A binder for this site on HypA, a nickel metallochaperone for hydrogenase maturation from Pseudomonadota, faces a mixed chemical problem. Exposed strands set arginines beside glutamates, with hydrophobic side chains scattered among them, and polar groups that lose their water need new partners.

The target sequence is: MHEQHLMQDVMRQIESVASREQAGEILRVRVWLGALSHFSAASFTEHFRRLAAGSCMQNASLELTKSEDIHHPDAQGVIIESIDVSPPVAGREDTKMTCSRSREC

The starting antibody Fv is: VH: QVQLVQSGAEVKKPGASVKVSCKASGYTYTDYEINWVRQAPGQGLEWMGWILMESGTPNYAQKVQGRVTMTADTSTSTAYMDLRSLRSDDTAVYYCARRDLLIIPGSEGGRLVWGQGTTVTVSS VL: DIVMTQTPLSLSVTPGQPASISCKSSQSLVLSSGRTRLYWYLQKPGQPPQLLIYEASNRASGVPDRFSGSGSGTDFTLKISRVEAEDVGIYYCMQDFNSPLTFGQGTKVEIK

All complexes here are models, and the binding outcomes are predicted from them rather than measured. Numbering is sequential along each chain. Binder residues carry VH or VL, and the rest are the target's. Each variant is made from, and compared with, the best design so far, called the reference.

## Variant 1

Q: What does VL S32->P do in CDR-L1?

A: It is predicted to boost binding and becomes the reference. Serine hydrogen-bonds to the backbone of E81, whereas proline keeps only the packing against that residue. Next door, VL S33 gains backbone hydrogen bonds to H72 and E81. Proline's ring may hold the loop in a shape that suits these bonds.

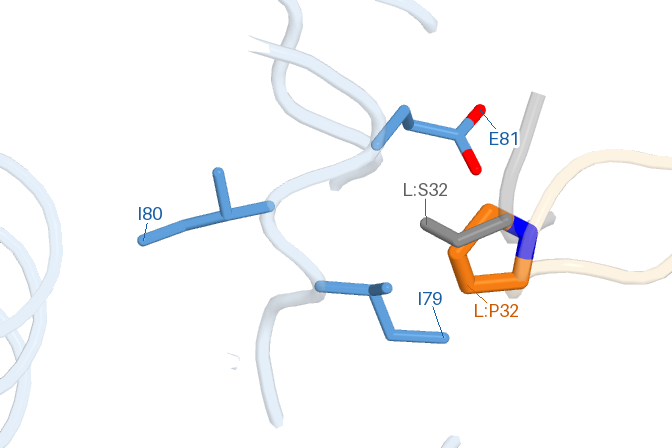
VL S32->P beside target I79, I80 and E81, with the old side chain gray, the new one orange and target residues blue. These views use one predicted model apiece and draw its polar contacts as dashes; only those that persist from model to model count as bonds in the text.

## Variant 2

Q: How does VL L31->T + VL S99->T fare?

A: It ranks better, and both substitutions carry forward. VL T31 packs against E81 as leucine does, and adds a hydrogen bond. VL T99 hydrogen-bonds to R28, which serine only grazes. Small hydroxyl-bearing side chains seem to suit these charged partners, although the VH R99 salt bridge to E63 is among the losses. Neither substitution can be credited alone.

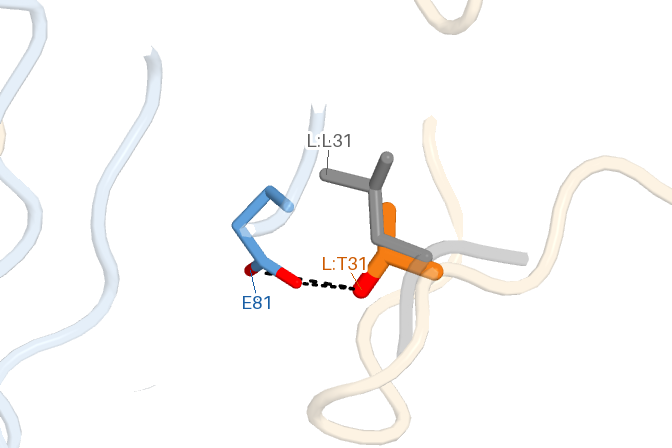
VL L31->T beside target E81.

## Variant 3

Q: What happens with VH T57->V in CDR-H2?

A: Predicted affinity is about the same, so the reference stays. Both similarly shaped residues rest against L27, suggesting that the hydroxyl matters little. VH R99 regains its salt bridge to E63 without evident benefit.

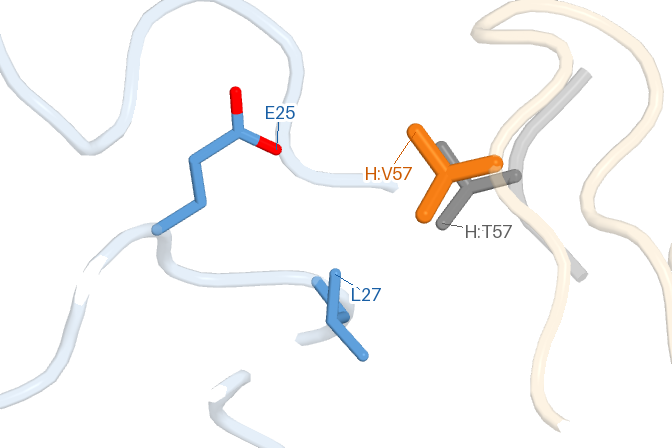
VH T57->V near target E25 and L27.

## Variant 4

Q: What follows from VH D31->N + VH E108->D + VL P32->S + VL R37->Y?

A: The variant scores far below the reference. The pose shifts, and VL Y37 meets P73 and D74 in place of arginine's salt bridge to E63. VL position 32 leaves E81, VH position 31 trades S61 for L6, and VH position 108 has no lasting contact either way. Losing the charge pair or the proline could be responsible.

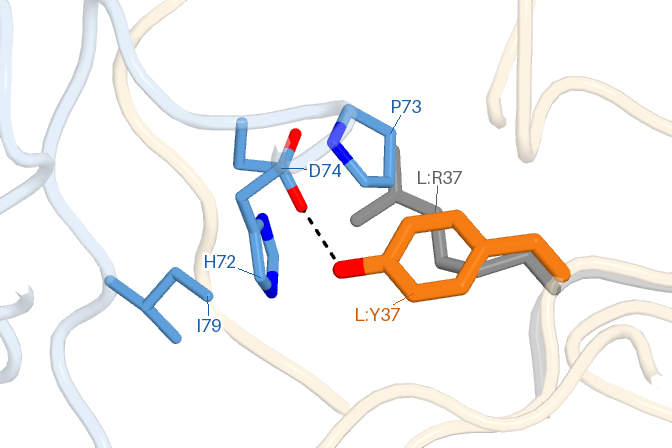
VL R37->Y near target H72, P73, D74 and I79, with the old binder overlaid on the new pose.

## Variant 5

Q: How does CDR-H2 respond to VH L52->D + VH P58->T?

A: Predicted affinity is far lower. In the reference, VH L52 lies against R28 and S61, while VH P58 has no stable partner. The variant yields no reliable pose, so its contacts cannot explain the result. Lost nonpolar packing is one possibility.

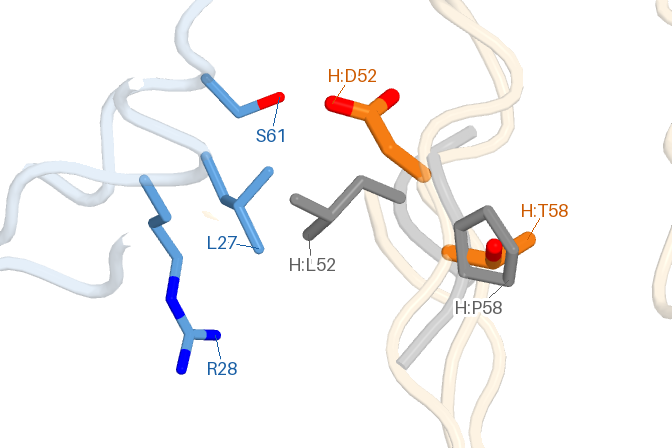
VH L52->D + VH P58->T placed on the earlier design's pose, near target L27, R28 and S61.

## Variant 6

Q: Where does VH L101->K + VL P32->N rank?

A: It ranks far worse. The CDR-H3 lysine keeps the backbone hydrogen bond to L64, but loses leucine's packing with E63 and brings a positive charge near R49. VL N32 stays against E81 and hydrogen-bonds to the backbones of I80 and E81. Repulsion, a looser CDR-L1 or both may outweigh those new bonds.

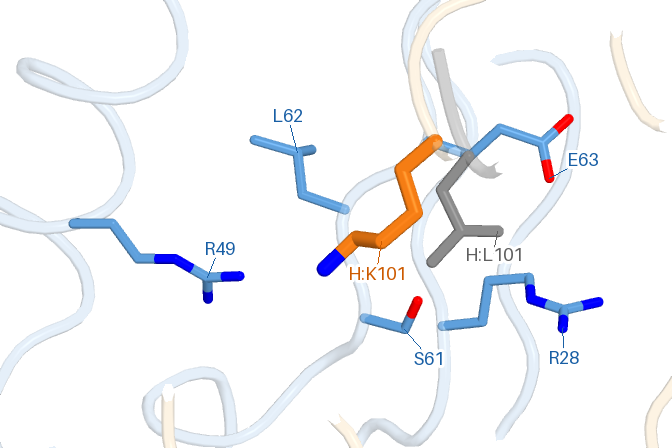
VH L101->K among target R28, R49, S61, L62 and E63.

## Variant 7

Q: What comes of VL P32->T + VL T99->Y?

A: The pair is expected to reduce affinity sharply. The binder sits differently, with VL T32 away from E81 and just brushing D69 and H72. VL Y99 finds nothing to replace threonine's hydrogen bond to R28. Tyrosine may be too bulky, but its effect cannot be separated from the loss of proline.

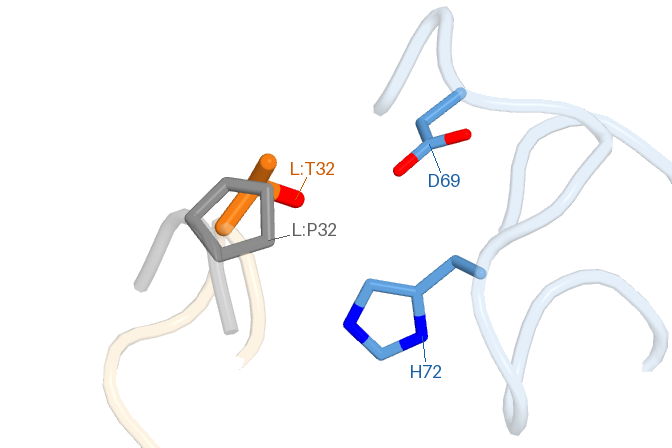
VL P32->T near target D69 and H72, with the old binder overlaid on the new pose.

## Variant 8

Q: What does VL P32->R do by itself?

A: It is predicted to diminish binding greatly. Arginine might seem a natural partner for E81, yet the pose changes and proline's packing gives way to no persistent contact. Shape appears to matter more here than complementary charge.

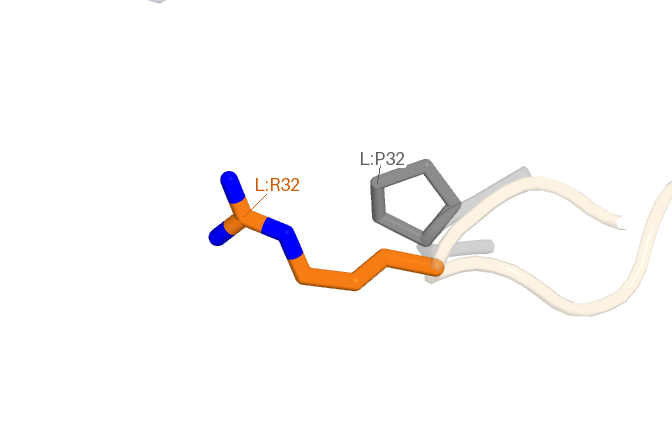
VL P32->R, with the old binder overlaid on the new pose and no target residue near enough to draw.

## Variant 9

Q: How does VL F97->V + VL T99->K fare in CDR-L3?

A: It scores far below the reference. The hydrogen bonds from the VL F97 backbone to R30 and from VL T99 to R28 disappear. In a new pose, valine only skims P73 and lysine has no steady partner. Lysine may be repelled by R28, though neither substitution is tested alone.

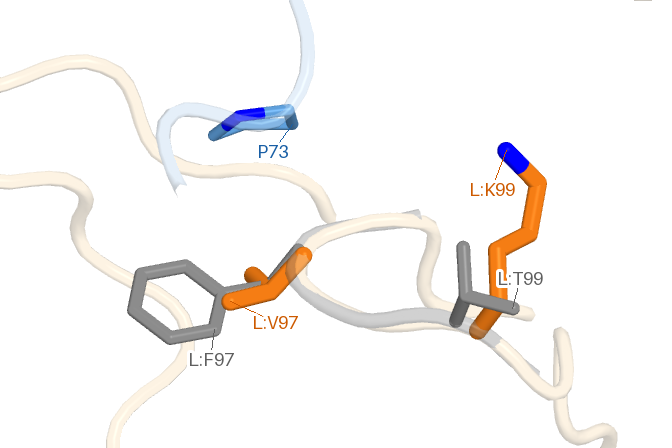
VL F97->V + VL T99->K with target P73, the old binder overlaid on the new pose.

## Variant 10

Q: What is the effect of VH L52->D alone?

A: Predicted affinity is much lower. Rather than pairing with R28, which leucine packs against along with S61, aspartate ends up by Q76 in another pose. This substitution could account for the result of variant 5, and suggests that the position needs a nonpolar surface.

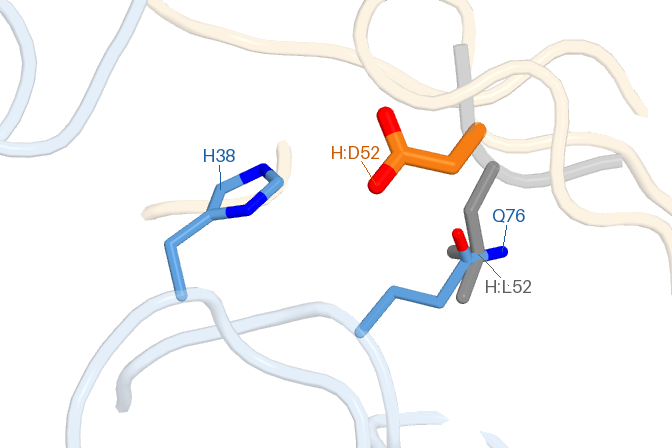
VH L52->D near target H38 and Q76, with the old binder overlaid on the new pose.

## Variant 11

Q: What about VL T31->Y + VL P32->S + VL R37->Y + VL T99->S?

A: The set ranks far worse. The binder moves, and these positions give up their contacts with E81, E63 and R28. VL Y31 meets D69 and H72, VL Y37 meets P73 and D74, and neither serine holds a contact. The new interactions apparently cannot replace the old polar network.

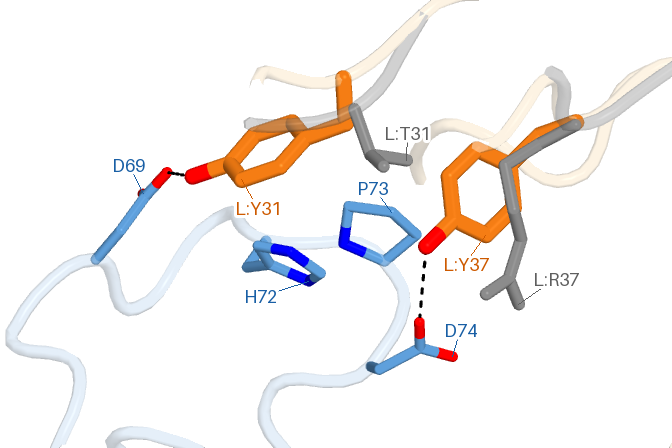
VL R37->Y + VL T31->Y near target D69, H72, P73 and D74, with the old binder overlaid on the new pose.

## Variant 12

Q: What follows from VH T57->V + VH P58->T + VH I104->L + VL F97->R?

A: The set is expected to enhance affinity and becomes the reference. VL R97 hydrogen-bonds to the E81 backbone, replacing phenylalanine's backbone bond to R30. VH V57 stays against L27, VH T58 now grazes it, and VH position 104 remains at the fringe of K66. Elsewhere, VH S55 bonds to S61 and VH R99 pairs with E63 again, while some packing is lost. Since the valine alone is neutral, arginine's long polar side chain is a plausible contributor, but no variant isolates it.

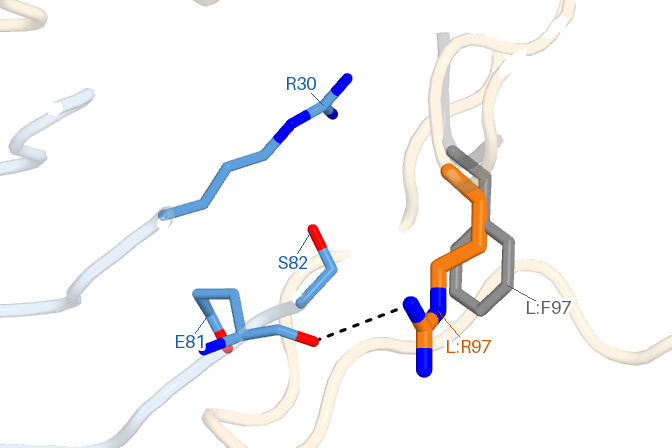
VL F97->R beside target R30, E81 and S82.

## Variant 13

Q: What does VH V57->L do?

A: It ranks about level with the reference, which stays. Leucine keeps the L27 contact and also reaches N59, so there seems to be room for a larger side chain but little reward.

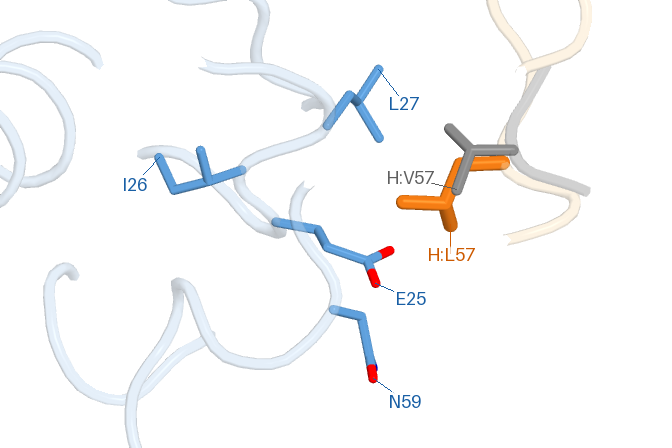
VH V57->L near target E25, I26, L27 and N59.

## Variant 14

Q: How does VL P32->G compare?

A: It scores below the reference. Glycine makes a backbone hydrogen bond with E81 but loses proline's packing there, and heavy-chain contacts rearrange, with VH W50 leaving L27 and D84. Added flexibility probably costs more than the bond returns.

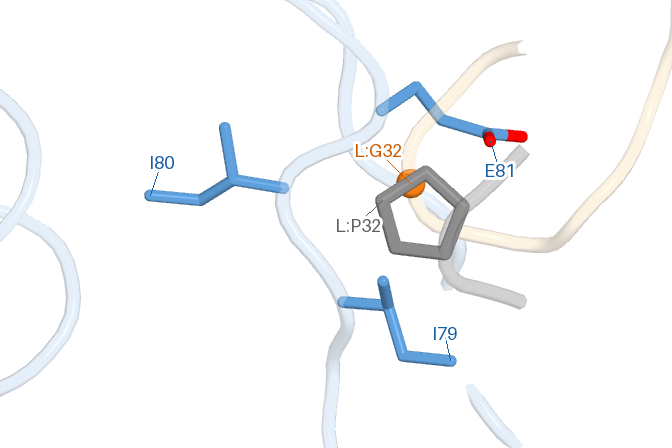
VL P32->G beside target I79, I80 and E81.

## What the target asks of a binder

The best design is variant 12, which ranks far better than the start. It carries VH T57->V + VH P58->T + VH I104->L + VL L31->T + VL S32->P + VL F97->R + VL S99->T.

Its sequence is: VH: QVQLVQSGAEVKKPGASVKVSCKASGYTYTDYEINWVRQAPGQGLEWMGWILMESGVTNYAQKVQGRVTMTADTSTSTAYMDLRSLRSDDTAVYYCARRDLLILPGSEGGRLVWGQGTTVTVSS VL: DIVMTQTPLSLSVTPGQPASISCKSSQSLVTPSGRTRLYWYLQKPGQPPQLLIYEASNRASGVPDRFSGSGSGTDFTLKISRVEAEDVGIYYCMQDRNTPLTFGQGTKVEIK

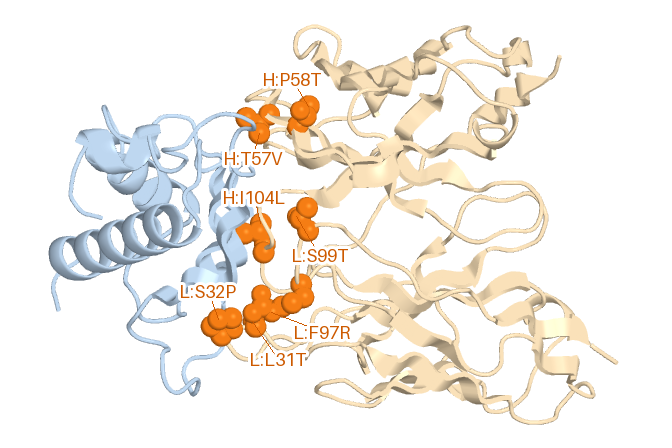
The final complex, with the target pale blue, the binder pale orange and side chains that differ from the start as orange spheres.

The predictions favor a hydrophobic CDR-H3 running along the target strand, with VH L101 and VH I103 making backbone bonds to L64, the latter also to K66, and VH L102 resting on A41 and L64. In CDR-H2, VH W50 and VH L52 cover R28 with nonpolar surface, while VH position 57 accepts threonine, valine or leucine.

Around E81, they favor compact residues: VL T31, VL S33 and especially VL P32. The preferred design keeps salt bridges from VH E33 to R28, VL R35 to E81, and both VH R99 and VL R37 to E63. In CDR-L3, VL R97 bonds to the E81 backbone and VL T99 now bonds to D84.

They argue against replacing VL P32 or putting aspartate at VH position 52. Less certainly, because these come only in combinations, they disfavor lysine at VH position 101, lysine or tyrosine at VL position 99, and tyrosine at VL positions 31 and 37.